The target is a bacterial toxin of the BrnT family. The site on it combines the N-terminal segment, a helix with exposed hydrophobic side chains, and neighbouring strands and loops that carry both nonpolar and charged groups. The binder is a 117-residue nanobody (VHH).

Target sequence: MAKARFEWDSKKDQENQRKHGVSFAKAQFAFADPDRVIAEDFSHSSSERRYYCFGWVEGGVMTVRFTYRDDLIRIFGAGYWRKGKETYERERPIHGRTSRKAEGRS

Starting design: EVQLVESGGGLVQPGRSLTLSCAASGFTVSDYIMGWYRQAPGKQRELVAAIVGEYTQYADSVKGRFTISRDNAKNSIYLQMNSLRPEDTALYYCAAPVNLLIPEEYWGQGTQVTVSS

Co-folded model of the target and the binder:
């Protein structure tokens, strides 16, 4: 049975909060977006596969960098980045979302 | 054979409360991120509340009024909805977005909540 359990290095989480204003606890919720987009990062997947999750969290598209091993998701980076937002908008299936229309988004 | 069965919806007056339940079988709810979602007519489905481990998150429109919870013994999640407003009217779904490398998602049939005088 596949599991959606998460882990991370606490020092990397603290650094991510300082650098990008995003905690990894918050980043978990990108995976709750039914329109989330998962992509492999082939440029950095030489010895261990690395992935992005692009998902909606608190008024924007968050990019979450992670590895997947032993039925665990290990988060090692997260942020609100324009390229991730563009990828989300381009590649997500249309699941009844008609636009980015929400209060405070325009 | 994953199944999610929502219940607890109904017609209520503004300001009243409802509790939605989602009973899961075929997997253990505490092992997954779980969420309540809603869809109003002509609108996109949106996340209302989610729970993973000890963490919860809420849509801004429901913060302070709705509470997600989990009962591991009953393998269920709940949504306590207080101070209901007409804009909360929607079909409410429970979901277990499973492993991100497997694109399947398990959704229930939904339970209707109608808030109207």
């Amino acid at each position: 049975m596949a599991k959606a359990r998460f882990e991370w290095d606490s020092k990397k989480d603290q650094e991510n909060q300082r650098k990008h204003g995003v905690s990894f606890a918050k980043a978990q919720f990108a995976f709750a977006d039914p329109d989330r987009v998962i992509a492999e990062d082939f440029s950095h997947s030489s010895s261990e596969r690395r992935y992005y999750c692009f998902g909606w969290v608190e008024g924007g598209v968050m990019t979450v960098r992670f590895t997947y091993r032993d039925d665990l998701i290990r988060i090692f980076g997260a942020g609100y980045w324009r390229k991730g937002k563009e990828t989300y908008e381009r590649e997500r299936p249309i699941h009844g979302r008609t636009s980015r229309k929400a209060e405070g988004r325009s | 054979e994953v199944q999610l069965v929502e219940s607890g919806g109904g017609l209520v007056q503004p300001g009243r409360s409802l509790t939605l339940s989602c009973a899961a079988s075929g997997f253990t709810v505490s092992d997954y991120i779980m969420g309540w979602y809603r869809q109003a007519p002509g609108k996109q489905r949106e996340l209302v509340a989610a729970i993973v481990g000890e963490y919860t998150q809420y849509a801004d429109s429901v913060k302070g009024r709705f509470t997600i919870s989990r009962d591991n013994a009953k393998n269920s999640i709940y949504l306590q909805m207080n101070s209901l407003r007409p804009e909360d009217t929607a079909l409410y779904y429970c979901a277990a977005p499973v492993n991100l490398l497997i694109p399947e998602e398990y959704w229930g049939q939904g339970t209707q909540v109608t808030v109207s005088s």

All structures and outcomes described here are model predictions, and none comes from an experiment. Numbering runs sequentially along each chain, without an antibody scheme.

At the start, the binder's CDR1 lies along target A2 to A4, its CDR2 surrounds target F29, and its CDR3 reaches target A32, R36 and I73. Each trial alters the best design so far, called the incumbent, and is compared with it.

## Trial 1: E105

With E105->W, the modelled interface improves. This CDR3 position gives up a salt bridge to target R36 and lays an indole against target A32 and P34. The pose also shifts, bringing new contacts that include a salt bridge from binder K63 to target E58, so the benefit may reflect repositioning as well as nonpolar burial. The variant becomes the incumbent.

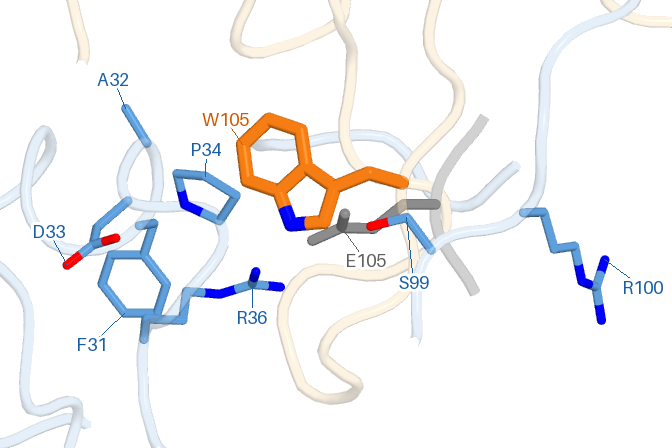
E105->W, with the old side chain gray, the new one orange and target residues, including A32, P34 and R36, blue. These views use one predicted model apiece and draw its polar contacts as dashes; some don't hold up in repeat predictions, and the text doesn't count them.

## Trial 2: T56, V98 and E104

T56->V/V98->E/E104->L leaves the ranking about level. Binder E98 forms a backbone hydrogen bond with target A2, which does not involve its carboxylate. Binder V56 only grazes target F29 and L104 finds no lasting partner, so the added hydrophobic surface probably goes unused. The incumbent stays.

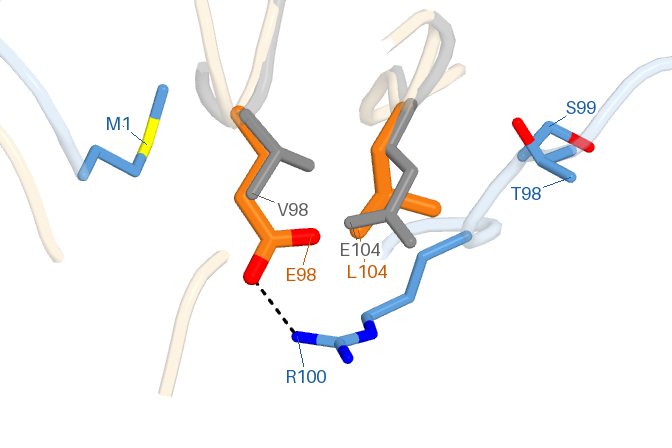
V98->E/E104->L, with target M1, T98, S99 and R100.

## Trial 3: V52, Q57 and P97

V52->M/Q57->K/P97->T brings a large predicted loss and is dropped. Binder M52 keeps valine's neighbours, K57 forms a salt bridge with target E58, and T97 hydrogen-bonds to target R36. However, the pose moves and binder K63 loses its own bridge to E58, so one ion pair merely replaces another. The contacts do not explain the size of the loss.

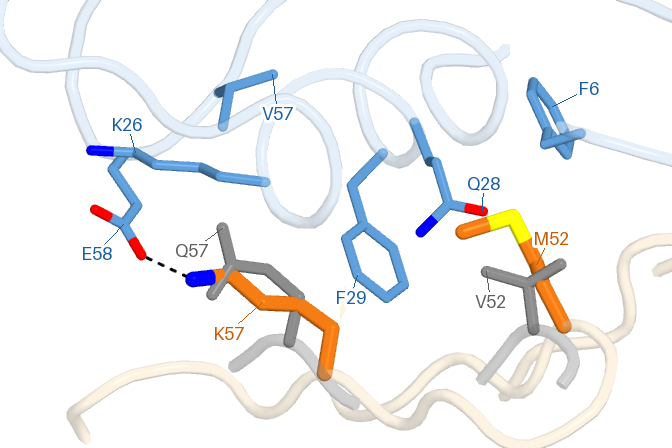
V52->M/Q57->K, with target F6, Q28, F29 and E58.

## Trial 4: Q57 and P97

Q57->V/P97->V scores above the incumbent. In CDR2, V57 touches target F29 and E58 as glutamine did, but with a compact nonpolar side chain that plausibly suits the aromatic ring. In CDR3, V97 lightly brushes more of the site, adding target A2, F31 and A32. Neither substitution can be credited alone, and both carry forward.

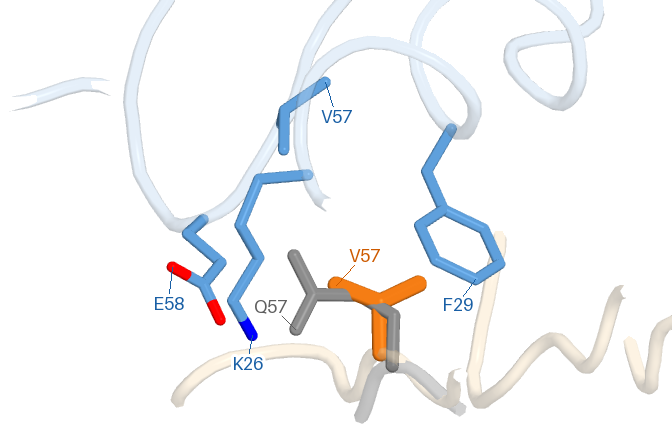
Q57->V, with target K26, F29, V57 and E58.

## Trial 5: V52, W105 and Y106

The predicted effect of V52->F/W105->E/Y106->E is positive. Binder F52 retains target Q28 and F29 and extends to A4 and F6, suggesting that it fills space valine left open. Binder E105 trades tryptophan's broader contact for the original salt bridge to target R36, while position 106 lets go of target M1, R100 and A102. The pose shifts too, which further obscures the individual contributions. All three substitutions enter the incumbent.

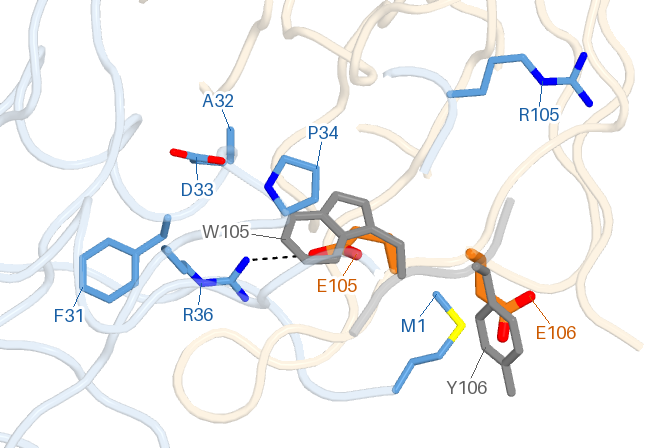
W105->E/Y106->E, with target M1, A32, P34 and R36.

## Trial 6: Y32 and V57

Y32->F/V57->Y ranks about the same as the incumbent, which is retained. Binder F32 still covers target M1 to K3. Binder Y57 adds contact with target V57 and a hydrogen bond to the backbone of target E58. That gain may be offset as binder D60 approaches the like charge of E58 and binder F52 loses target Q28.

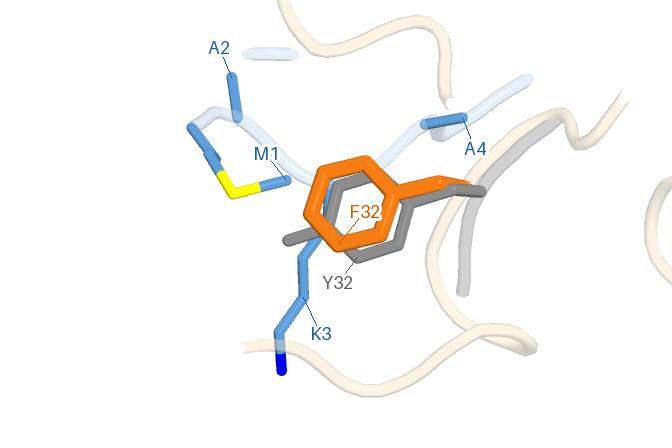
Y32->F, with target M1, A2, K3 and A4.

## Trial 7: E104

E104->Q makes no appreciable predicted difference and is not kept. Acid and amide alike only skim target R36, so the charge at this CDR3 position seems to contribute little.

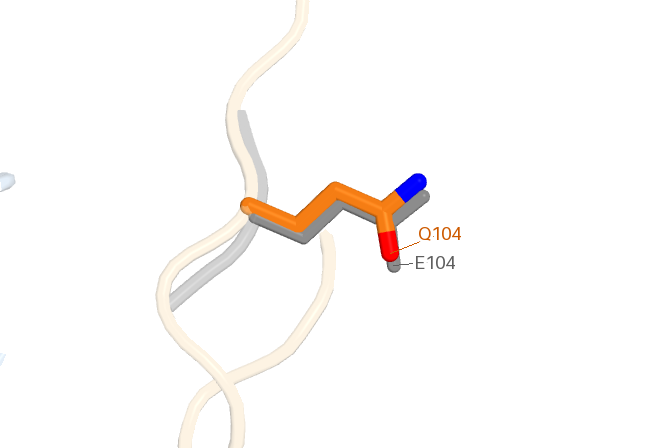
E104->Q, with no target residue near enough to draw.

## Trial 8: Y32 and I33

With Y32->W/I33->L, the modelled interface deteriorates. In CDR1, W32 meets the same target residues as tyrosine, and L33 adds target F31 and A32 to F6 and F29. Meanwhile, binder V98 loses its backbone hydrogen bond to target A2. A bulkier ring or altered branching may disturb the fit of the target's N-terminus. The pair is discarded.

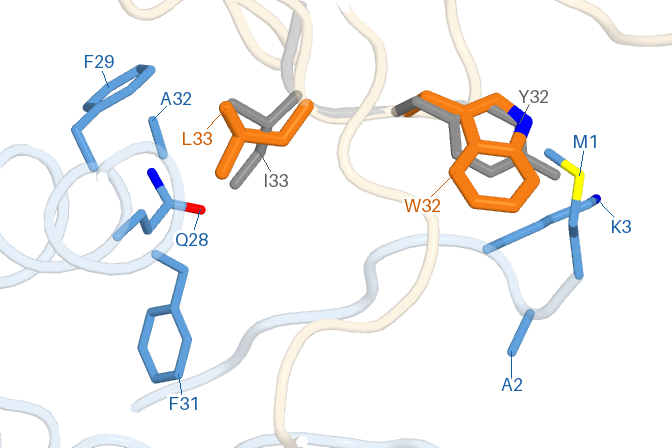
Y32->W/I33->L, with target M1 to K3, F29, F31 and A32.

## Trial 9: V57 and E105

The predicted effect of V57->A/E105->L is neutral. Binder A57 still reaches target F29 and E58, while L105 keeps target P34 but cannot form the salt bridge with R36. New hydrogen bonds from the binder's backbone to target K26, R36 and E58 may compensate. The incumbent is unchanged.

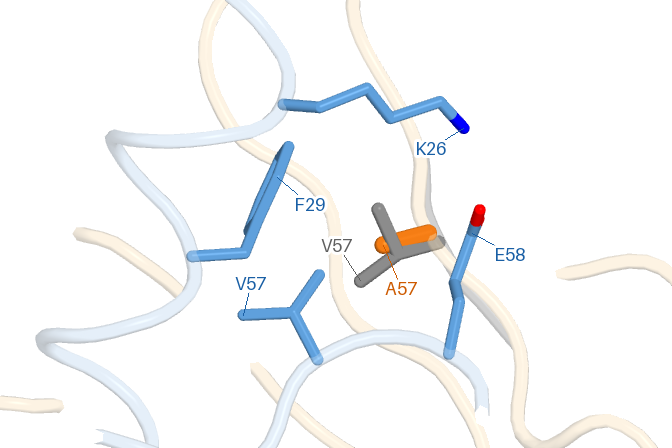
V57->A, with target K26, F29, V57 and E58.

## Trial 10: T56

T56->I scores level with the incumbent and is set aside. Like threonine, isoleucine makes only glancing contact with target F29. This CDR2 position appears too peripheral to reward extra hydrophobicity.

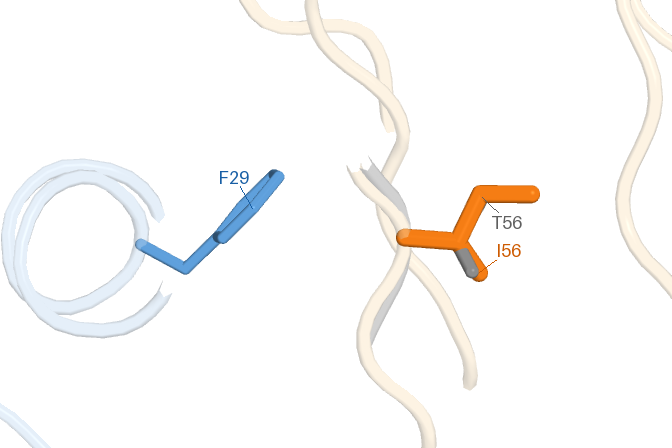
T56->I, with target F29.

## Trial 11: E105

E105->S produces neither a predicted gain nor a loss. Serine gives up both the contact with target P34 and the salt bridge to target R36, with nothing new in return. That ion pair may be worth little, as is common on surfaces where water competes for the charges. The incumbent keeps E105.

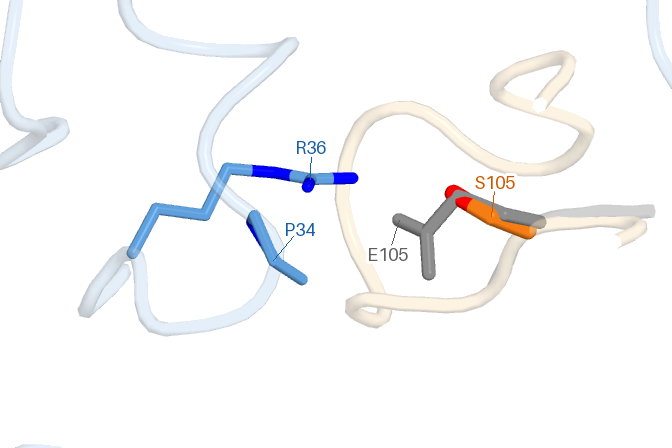
E105->S, with target P34 and R36.

## Trial 12: F52

F52->R roughly ties with the incumbent. Arginine preserves the contacts with target A4, F6, Q28 and F29 and adds a hydrogen bond to Q28. Its long chain and flat guanidinium group can plausibly cover much the same surface as a ring. Binder F52 stays.

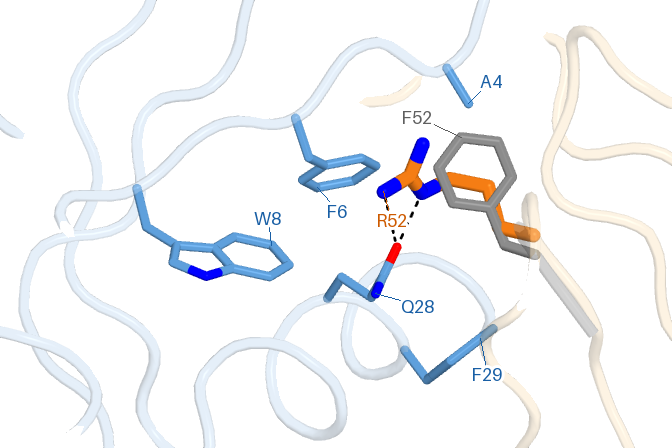
F52->R, with target A4, F6, W8, Q28 and F29.

## Trial 13: F27, Y32 and F52

F27->Y/Y32->H/F52->Q ranks worse and is dropped. Binder Y27 still touches target M1. Binder H32 exchanges packing against target A2 and K3 for a hydrogen bond to the A2 backbone. Similarly, binder Q52 bonds to the backbone of target A4 but loses F6 and Q28. The new polar bonds seem not to repay the lost packing, though no substitution is isolated.

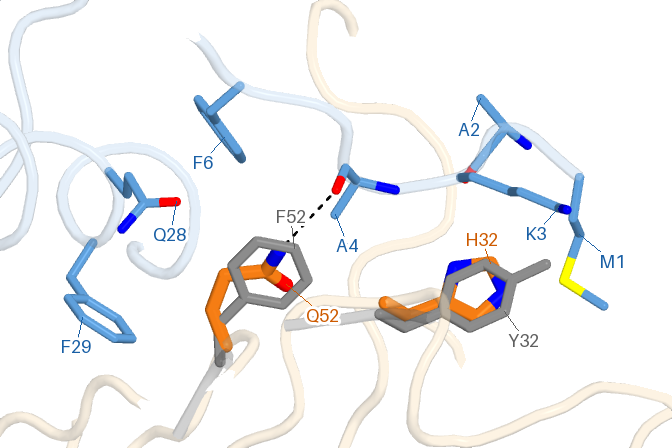
Y32->H/F52->Q, with target M1 to A4, F6, Q28 and F29.

## Trial 14: E104

After E104->R, the modelled interface holds steady, and the incumbent remains. Arginine, like glutamate, sits at the fringe of target R36. Tolerance of a full charge reversal is good evidence that this side chain has little role at the interface.

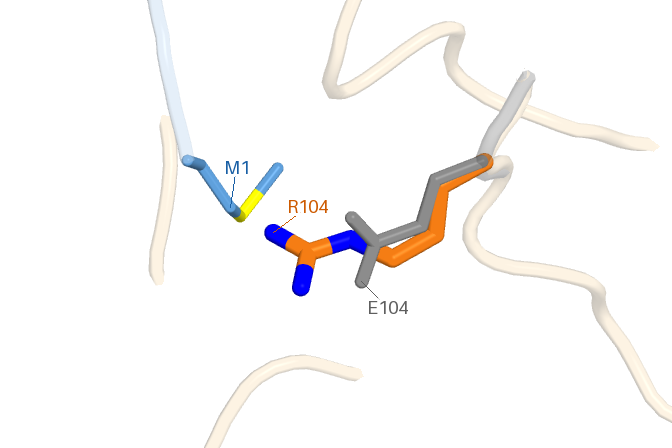
E104->R, with target M1.

## Trial 15: L100

L100->F scores on a par with the incumbent and is not adopted. In CDR3, leucine already nestles among target A4, F6, F31 and I73. Phenylalanine keeps these and adds target A2 and K3, but the backbone hydrogen bond to target R36 disappears, perhaps cancelling the wider coverage.

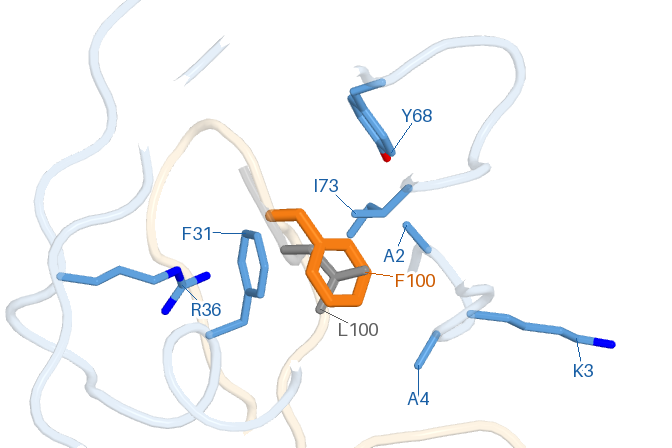
L100->F, with target A2 to A4, F31, R36 and I73.

## Trial 16: Y32

On its own, Y32->F has a neutral predicted effect. Either ring rests against target M1, A2 and K3, which suggests that the hydroxyl is dispensable here. The incumbent retains tyrosine.

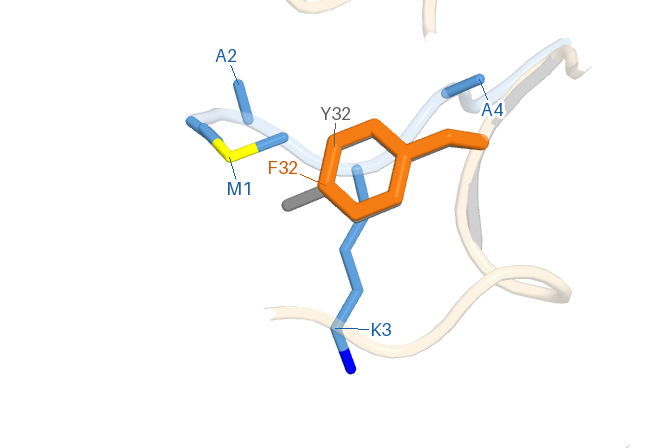
Y32->F, with target M1 to A4.

## Trial 17: I51 and L101

I51->L/L101->T leaves the ranking essentially unchanged and is not carried forward. Binder position 51 stays marginal to target F29. Binder T101 meets target F66 and Y68 as leucine did, so a smaller branched side chain appears sufficient for this aromatic patch.

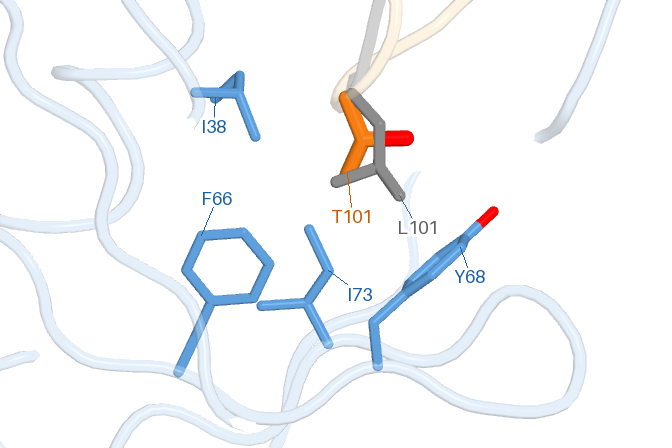
L101->T, with target I38, F66, Y68 and I73.

## Trial 18: D31, Y32 and L101

D31->A/Y32->F/L101->G scores far below the incumbent and is rejected. Binder A31 keeps the backbone hydrogen bond with target A4 but loses the salt bridge to K3. Binder G101 has no side chain to set against target F66 and Y68, and may also loosen CDR3. Since Y32->F is neutral alone, the cause probably lies at position 31, position 101 or both.

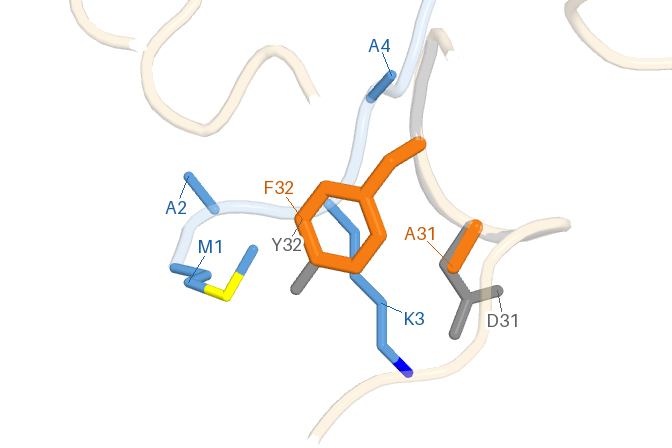
D31->A/Y32->F, with target M1, A2, K3 and A4.

## The resulting design

The best design is the incumbent from trial 5, which ranks far better than the start and has a confidently predicted interface. It differs from the start by V52->F/Q57->V/P97->V/Y106->E, with position 105 back at glutamate.

Final design: EVQLVESGGGLVQPGRSLTLSCAASGFTVSDYIMGWYRQAPGKQRELVAAIFGEYTVYADSVKGRFTISRDNAKNSIYLQMNSLRPEDTALYYCAAVVNLLIPEEEWGQGTQVTVSS

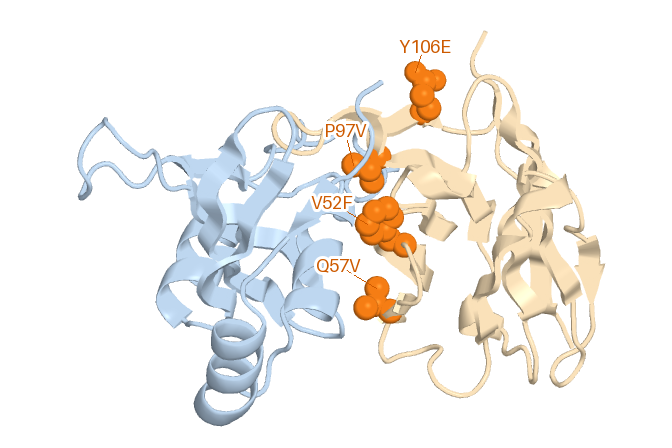
The whole final complex, with the target pale blue, the binder pale orange and side chains that differ from the start as orange spheres.

## What this target wants

The predictions favor close side-chain coverage of the target's nonpolar patches. Around target F6 and F29, that means a large residue at binder position 52, either phenylalanine or arginine, supported by binder I33, A50 and Y55. Valines at binder positions 57 and 97 are favored as a pair, although variants with alanine or tyrosine at 57 rank similarly.

Along the target's N-terminus, the models favor tyrosine or phenylalanine at binder position 32, with backbone hydrogen bonds from positions 31 and 98. Binder D31 is prudently kept opposite target K3. In CDR3, leucine or phenylalanine at 100 suits target F31 and I73, and leucine or threonine at 101 suits target F66 and Y68. Binder positions 56 and 104 offer little leverage. Position 105 depends on context: tryptophan helps the starting design, while glutamate and serine are interchangeable in the final one.

The combinations to avoid are those that remove both the acid at 31 and the side chain at 101, pair W32 with L33, trade ring packing at 32 and 52 for polar bonds, or join M52, K57 and T97. These warnings apply to groups of substitutions, but together they show that an added hydrogen bond or salt bridge does not ensure a predicted gain, and that existing packing and backbone contacts are worth preserving.